# Tuning a minibinder against a limonene-1,2-epoxide hydrolase domain protein

The target was a limonene-1,2-epoxide hydrolase domain-containing protein from Gammaproteobacteria, and the binder was an 82-residue minibinder.

Target sequence: MTDAEKVVRGFIAHFEKSWPASLPEALELLSDDCYYQMVVPTIAPVKGKAEVLKALEAMMEKVEDQKHDMINVAAAGDVVFTERMDYSLRNGKWVEVPLVAVFKVNKEGKISEWREYLDIFNNLRQHGLSFEEMQNTIKH

Starting binder sequence: MDKSEKLLEKNIQDALKNGLTPEDMIYLKAQVNGENAPKPKTDPKKLKKALKKAKKVSKKTGLDTPTILFHAAKQLKKRLAQ

Computed backbone of the complex, before any changes:
Amino acid sequence: MTDAEKVVRGFIAHFEKSWPASLPEALELLSDDCYYQMVVPTIAPVKGKAEVLKALEAMMEKVEDQKHDMINVAAAGDVVFTERMDYSLRNGKWVEVPLVAVFKVNKEGKISEWREYLDIFNNLRQHGLSFEEMQNTIKH
Amino acid sequence: MDKSEKLLEKNIQDALKNGLTPEDMIYLKAQVNGENAPKPKTDPKKLKKALKKAKKVSKKTGLDTPTILFHAAKQLKKRLAQ
Repeated sequence: MTDAEKVVRGFIAHFEKSWPASLPEALELLSDDCYYQMVVPTIAPVKGKAEVLKALEAMMEKVEDQKHDMINVAAAGDVVFTERMDYSLRNGKWVEVPLVAVFKVNKEGKISEWREYLDIFNNLRQHGLSFEEMQNTIKH
Repeated sequence: MDKSEKLLEKNIQDALKNGLTPEDMIYLKAQVNGENAPKPKTDPKKLKKALKKAKKVSKKTGLDTPTILFHAAKQLKKRLAQ
């Protein structure tokens, strides 16, 4: 297991705890200028720990519970790929989102890039949005 | 237990001690967000104190106040249901 993979696994492990209790400590594993993109390419990226925290808090605003399954993890030098199934409980209903996240770990051992690839229509559809509502959410 | 976990746990214990409900926390969250929510019957002085405590936890953890209030609502609901 590479050092980069250890850092990324440690970061993800904070999200296995109850939301949001360990999030501030998870953010210590990010570089100050961390690039975060919640959905490539549709959602604009943010940069910096404060903006990452704001994005995560907005995304999880109504999440009552969460869990995830780690399916596959691979590292290519300082780049780490994680294939996961993420679950979130919203309005009494579990939403399931398969995704791949790509991380880059810098020379200080901090995550400097974090990008996620997932089908955003699949996610929005599970929230009960019509096709038109989904299009309006994405374009804005 | 992480430092943020300890701070959030103390906030929940204080809320239990003062008789706050999940509905109280959702109301306070709505107030912070400028949203409408049904006004609870809980003593306004207790509500004001709970909001002040949540803001103090926000400064110490870096989490925003709405996140802390929503977390408290979830935790109170779990513990009062047991």

The site on the target had two parts. One ran from Ser18 to Glu25 and included a helical stretch with the nonpolar Pro20, Ala21, Leu23 and Pro24. The other was largely acidic, passing from Leu53 and Glu57 on a helix, through a loop of Glu61, Lys62 and Val63, to Glu64 and Asp65 on a strand.

All structures and binding outcomes here were computed, and none was measured. Each round mutated the parent, meaning the best design up to that point, and compared the variant with it.

## Round 1: S4A + E5S

Consider S4A + E5S, which was predicted to worsen binding greatly. Both positions lay in the binder's first helix. In the parent, Ser4 rested against target Pro24 and hydrogen-bonded to target Glu25 through both backbone and side chain, while Glu5 touched target Ala21.

The variant could not be placed reliably on the target. Alanine removed a hydroxyl and serine shortened a contacting side chain, so either mutation could have been responsible. Neither was kept.

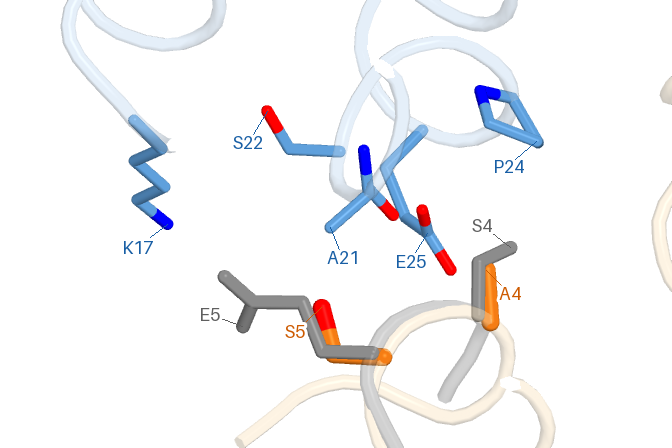
S4A + E5S laid onto the parent's pose, with old side chains in gray, new ones in orange, and target Lys17, Ala21, Ser22, Pro24 and Glu25 in blue. In every panel, a dashed line is a polar contact in that particular model; a bond that most other predictions lack is treated as absent in the text.

## Round 2: L63A

Introduced into the parent, L63A produced a large loss in predicted binding and was dropped. Binder Leu63 had reached from a loop to target Pro20, Leu23 and Pro24, and with alanine there, no dependable bound arrangement emerged. A lone methyl group probably covered too little of this hydrophobic patch.

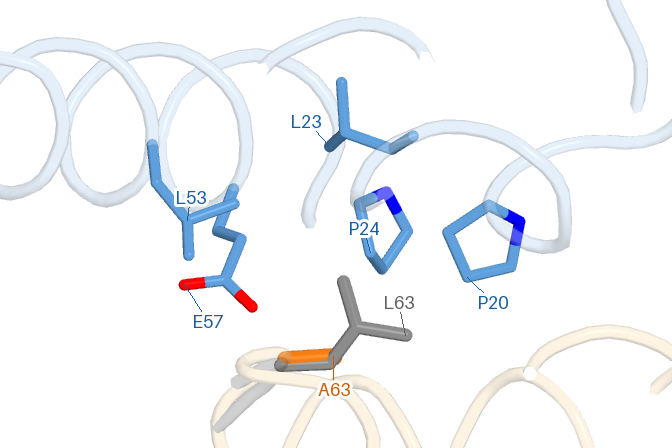
L63A superimposed on the parent's pose, with target Pro20, Leu23, Pro24, Leu53 and Glu57.

## Round 3: K3M

According to the model, K3M likely diminished binding, so the parent stood. Lys3, in the binder's first helix, had made a backbone hydrogen bond to target Glu25, whereas the variant's position on the target was uncertain. Methionine offers the same backbone, so that contact did not explain the loss.

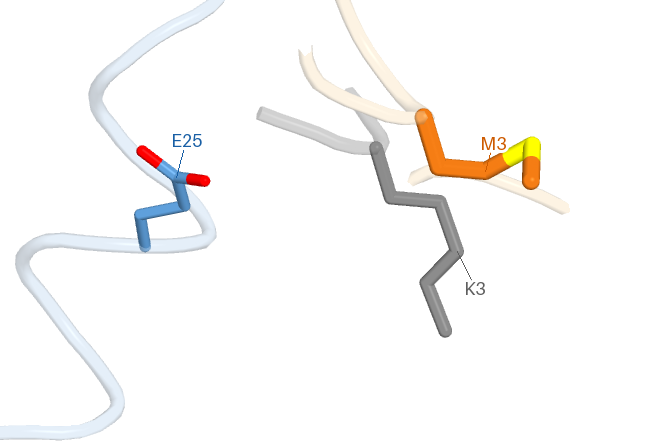
K3M beside target Glu25.

## Round 4: E5T + F70D

For E5T + F70D, the computed outcome was a much looser binder than the parent. Binder Glu5 had touched target Ala21, and Phe70, in the fourth helix, had lain across target Glu61, Lys62 and Val63. The variant gave no convincing complex and was set aside.

Replacing an aromatic ring with a carboxylate beside an acidic loop was a plausible cause, though its effect could not be separated from that of E5T.

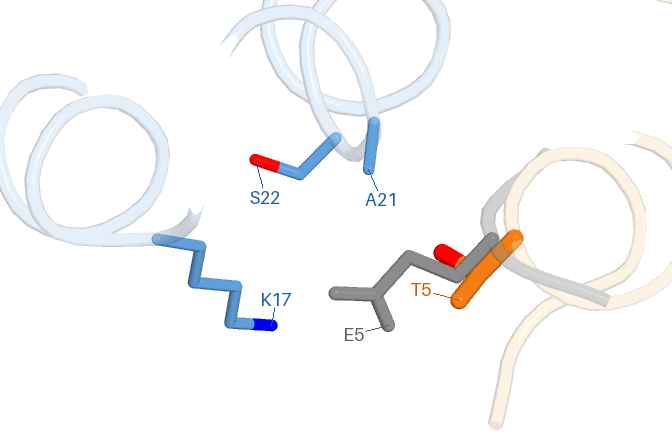
E5T overlaid on the parent's pose, near target Lys17, Ala21 and Ser22.

## Round 5: E5K

The modelled complex between the target and the E5K variant was far weaker than the parent's, and Glu5 stayed. No trustworthy geometry showed what became of its contact with target Ala21. The mutation reversed a charge near target Lys17, so repulsion between the two lysines was one possible reason. Even a mostly acidic site can have corners that disfavor positive charge.

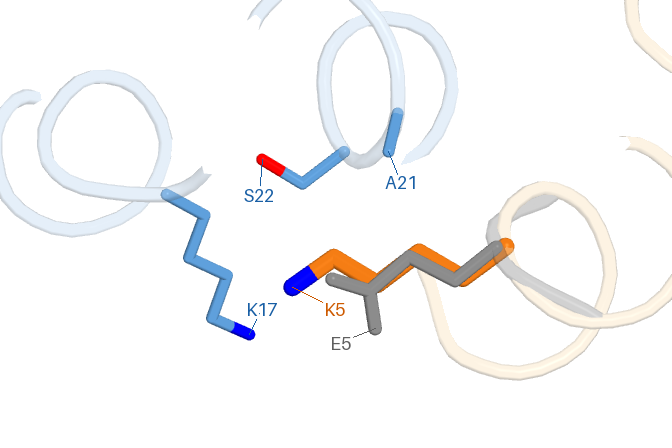
E5K laid onto the parent's pose, with target Lys17, Ala21 and Ser22.

## Round 6: S4G + K29Y

When the binder carried S4G + K29Y, its predicted affinity fell steeply. Glycine removed the hydroxyl that had bonded to target Glu25, and it also tends to destabilize helices. Tyrosine removed the charge with which Lys29, in the binder's second helix, had formed a salt bridge to target Glu61.

The variant had no well-defined binding mode, and the loss could not be assigned to one mutation. Both were discarded.

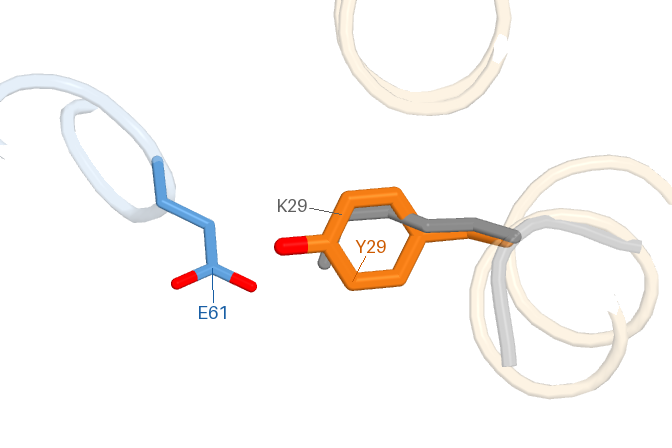
K29Y superimposed on the parent's pose, next to target Glu61.

## Round 7: S4T

Take S4T, which made modelled binding much worse and was not kept. Binder Ser4 had fitted against target Pro24 and Glu25, but the threonine variant could not be positioned with any certainty. Threonine retains a hydroxyl, so that group alone was evidently not enough. Its extra methyl may have crowded the site or turned the hydroxyl away from target Glu25.

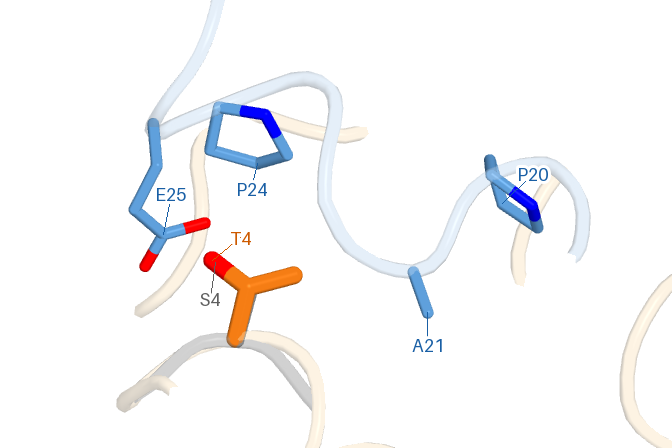
S4T overlaid on the parent's pose, with target Pro20, Ala21, Pro24 and Glu25.

## Round 8: D64S

Placed in the parent, D64S produced a large gain in predicted binding. Binder Asp64, in a loop, had made a backbone hydrogen bond to target Glu57 while holding its own negative charge against that glutamate. Ser64 kept the backbone bond and added one from its side chain. Exchanging repulsion for a hydrogen bond probably accounted for the gain.

Farther away, binder Asp2 now touched target Ser22, and binder Glu5 met target Lys17 in a salt bridge. This variant became the parent.

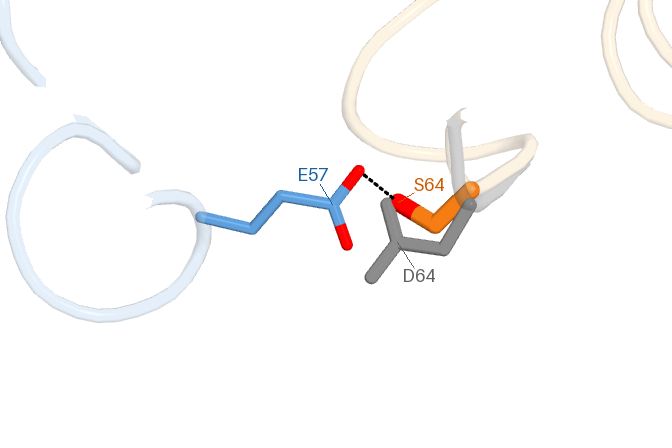
D64S beside target Glu57.

## Round 9: F70Y

By the model's account, F70Y likely weakened binding, and Phe70 was retained. The tyrosine still lay against target Glu61 and Lys62 but no longer reached Val63. Elsewhere, binder Glu5 lost its salt bridge to target Lys17, Leu8 its contact with target Pro20, and Gln75 its hydrogen bond to target Ser18.

Such scattered losses suggested that accommodating the added hydroxyl shifted the binder as a whole.

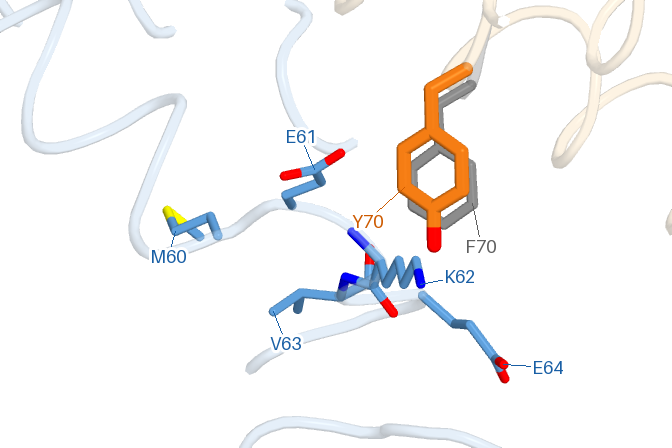
F70Y with target Met60, Glu61, Lys62, Val63 and Glu64.

## Round 10: D2S + K74T

The prediction for D2S + K74T was a tighter binder than the parent. Asp2, in the binder's N-terminal loop, had formed a salt bridge with target Lys17 but also sat near the like-charged target Glu25. Ser2 gave up the bridge and hydrogen-bonded to that glutamate. In the fourth helix, Thr74 still touched target Glu64 but lacked the lysine's hydrogen bonds to the backbone of target Trp19 and Val63.

Binder Glu5 traded its contacts with target Lys17 for a hydrogen bond to target Ser18, and binder Lys3 lost its backbone bond to target Glu25. Relief of repulsion at position 2 may have outweighed these losses, but neither mutation was tested alone. Both were carried forward.

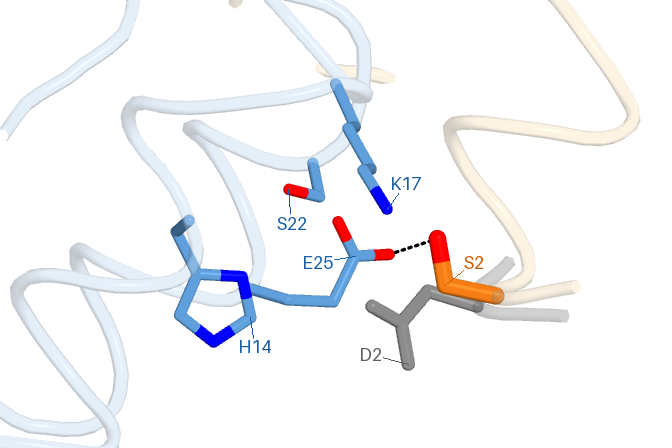
D2S with target His14, Lys17, Ser22 and Glu25.

## Round 11: F70I

The F70I variant was computed to hold the target less tightly than the parent did, and it was dropped. In this parent, binder Phe70 spanned target Lys62, Val63 and Glu64, whereas Ile70 reached only target Glu61. Hydrophobicity alone seemed insufficient, probably because a shorter, branched side chain could not cover the surface as a flat ring did.

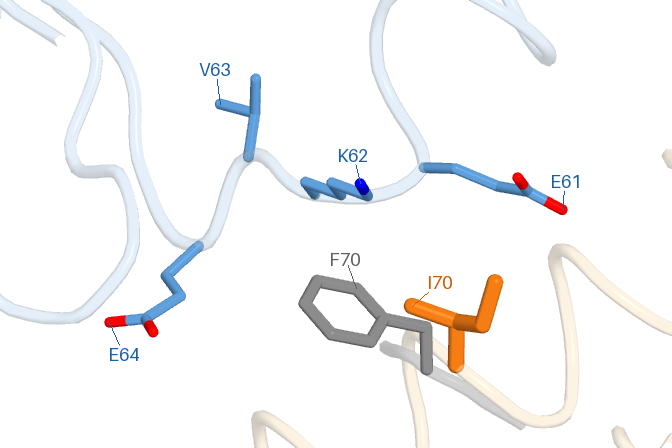
F70I next to target Glu61, Lys62, Val63 and Glu64.

## Round 12: F70D + K78A

With F70D + K78A in the binder, expected affinity dropped sharply, and the parent was unchanged. Asp70 lost the ring's contacts with target Lys62, Val63 and Glu64 and brought a negative charge close to target Glu61. Farther along the fourth helix, Ala78 made no lasting contact where Lys78 had formed a salt bridge with target Asp65.

Binder Glu35 no longer sat near the like-charged target Glu61, but any relief was evidently too small. Both mutations may have contributed to the loss.

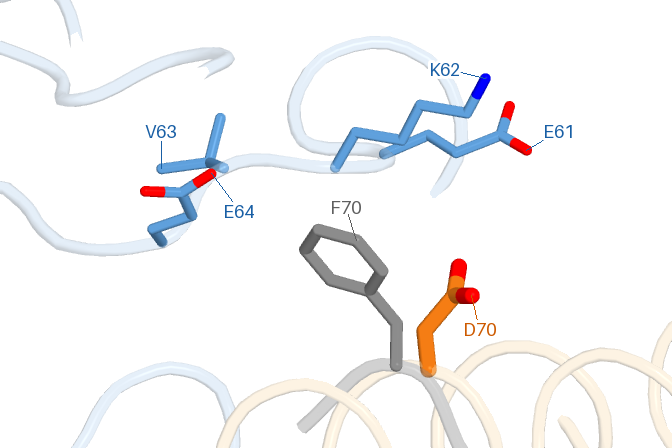
F70D with target Glu61, Lys62, Val63 and Glu64.

## Round 13: S4A

Consider S4A on its own, which worsened predicted binding and was not adopted. Ala4 touched target Ala21, in place of serine's contact with target Pro24 and its hydrogen bonds to target Glu25. Binder Ser2 also let go of that glutamate, and Glu5 parted from target Ser22.

Together with the threonine result, this suggested that position 4 needed both a hydroxyl and a small size to seat the start of the first helix.

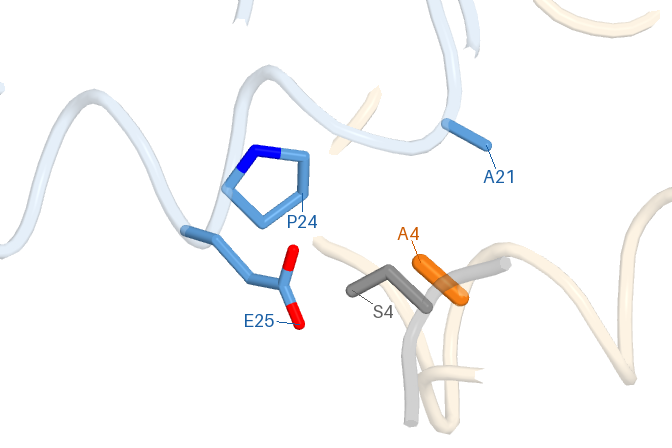
S4A near target Ala21, Pro24 and Glu25.

## Round 14: F70R + Q75L

Added to the parent, F70R + Q75L produced a large loss in modelled binding and was rejected. Arg70 hydrogen-bonded to the backbone of target Glu61 but gave up the packing against target Lys62, Val63 and Glu64. Binder Glu35 again ended up away from target Glu61. Position 75, in the fourth helix, had no consistent target contact as glutamine or leucine.

Loss of the ring was the likelier cause, although Q75L could not be excluded.

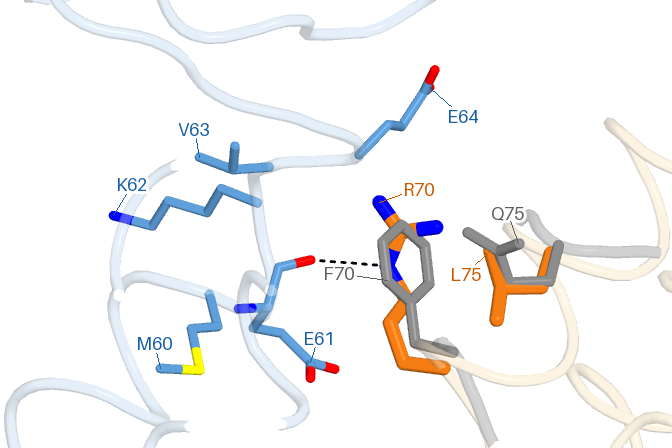
F70R + Q75L with target Met60, Glu61, Lys62, Val63 and Glu64.

## Round 15: L8V + N33K

The model indicated that L8V + N33K likely enhanced binding. In the binder's first helix, Val8 kept leucine's contact with target Ala21. In the second, Asn33 had only grazed target Glu61, whereas Lys33 formed a salt bridge with it. Binder Lys29 and Phe70 also settled against that glutamate, while Glu5 lost its hydrogen bond to target Ser18.

The added charge pair was the most apparent explanation, but the smaller valine might also have helped. Both mutations entered the parent.

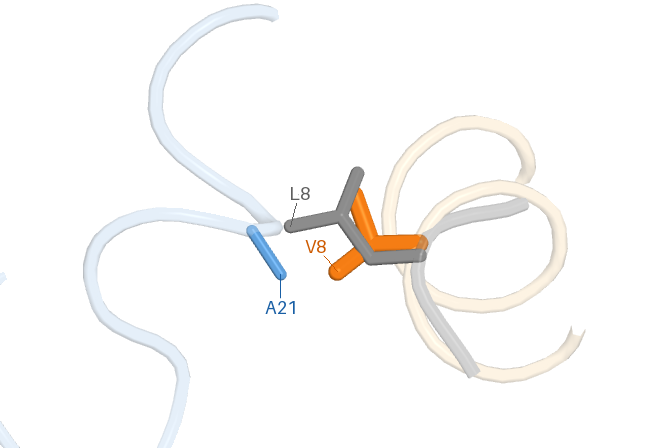
L8V beside target Ala21.

## Round 16: E5D + K33N

For E5D + K33N, the predicted result was a looser binder, so neither mutation was kept. Binder Glu5 had rested against target Ala21 and Ser22, while the shorter Asp5 merely brushed them and target Ser18. Returning position 33 to asparagine removed its salt bridge with target Glu61, and binder Lys29 stopped packing against that residue.

This was consistent with a useful role for Lys33, though the accompanying change at position 5 left the matter open.

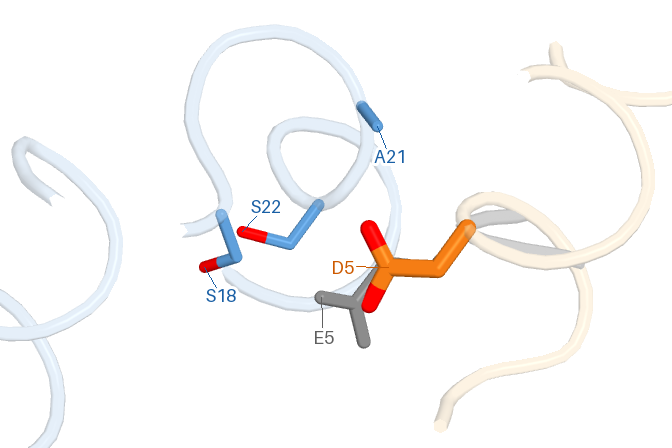
E5D with target Ser18, Ala21 and Ser22.

## Round 17: Q75V

The modelled complex between the target and the Q75V variant was about as tight as the parent's. Neither glutamine nor valine at binder position 75 made a sustained contact with the target, which probably explained why the exchange mattered so little. Gln75 stayed.

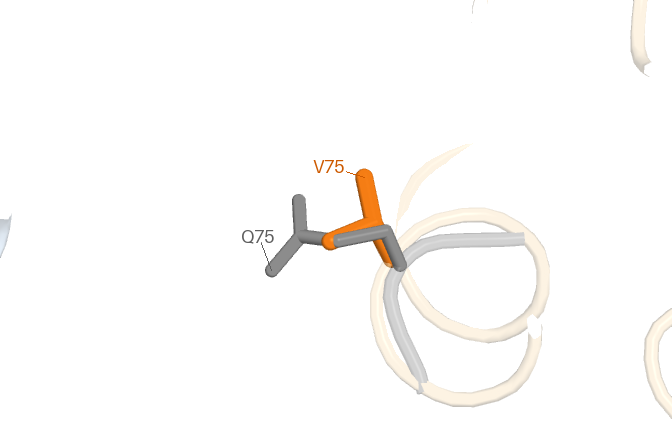
Q75V, with no target residue close enough to be drawn.

## The final design

The best design was the parent established in round 15, which carried D2S + L8V + N33K + D64S + K74T. It was predicted to bind far better than the starting design, and its interface was modelled with confidence.

Final binder sequence: MSKSEKLVEKNIQDALKNGLTPEDMIYLKAQVKGENAPKPKTDPKKLKKALKKAKKVSKKTGLSTPTILFHAATQLKKRLAQ

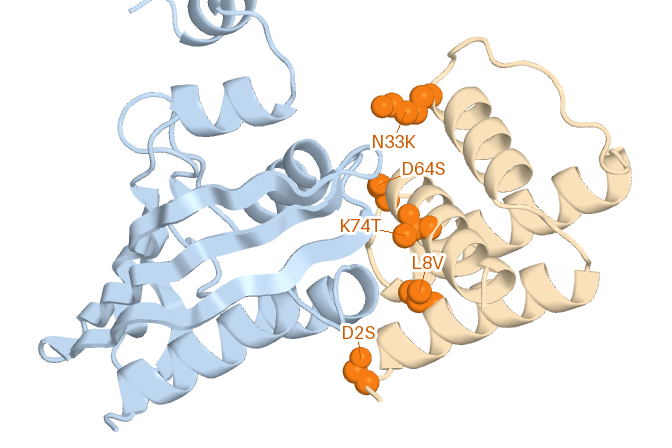
The whole final complex, with the target in pale blue, the binder in pale orange, and side chains that differ from the start as orange spheres.

## What this target wants from a binder

The predictions favored small hydroxyl side chains where the binder's backbone met a target glutamate: Ser4 at target Glu25 and Ser64 at target Glu57. Binder Ser2 and Thr67, respectively, bonded to the same glutamates, though their individual contributions were not isolated. Lysines complemented other acidic residues, with binder Lys29 and Lys33 at target Glu61 and Lys78 at target Asp65, but these were varied only in paired mutations.

For packing, the predictions favored a bulky aliphatic Leu63 against target Leu23 and Pro24, and the plain aromatic ring of Phe70 across target Glu61 to Glu64. Binder Glu5 and Val8 covered target Ala21, Thr67 and His71 covered target Pro20, and Thr74 touched target Glu64. Binder position 75 tolerated valine.

The predictions argued against an acidic side chain close to the target's glutamates, most clearly at binder position 64. They also disfavored lysine at position 5, methionine at position 3 and trimming Leu63 to alanine. Even the conservative S4T and F70Y reduced predicted binding, which suggested that exact shape mattered at those positions as well as chemical class.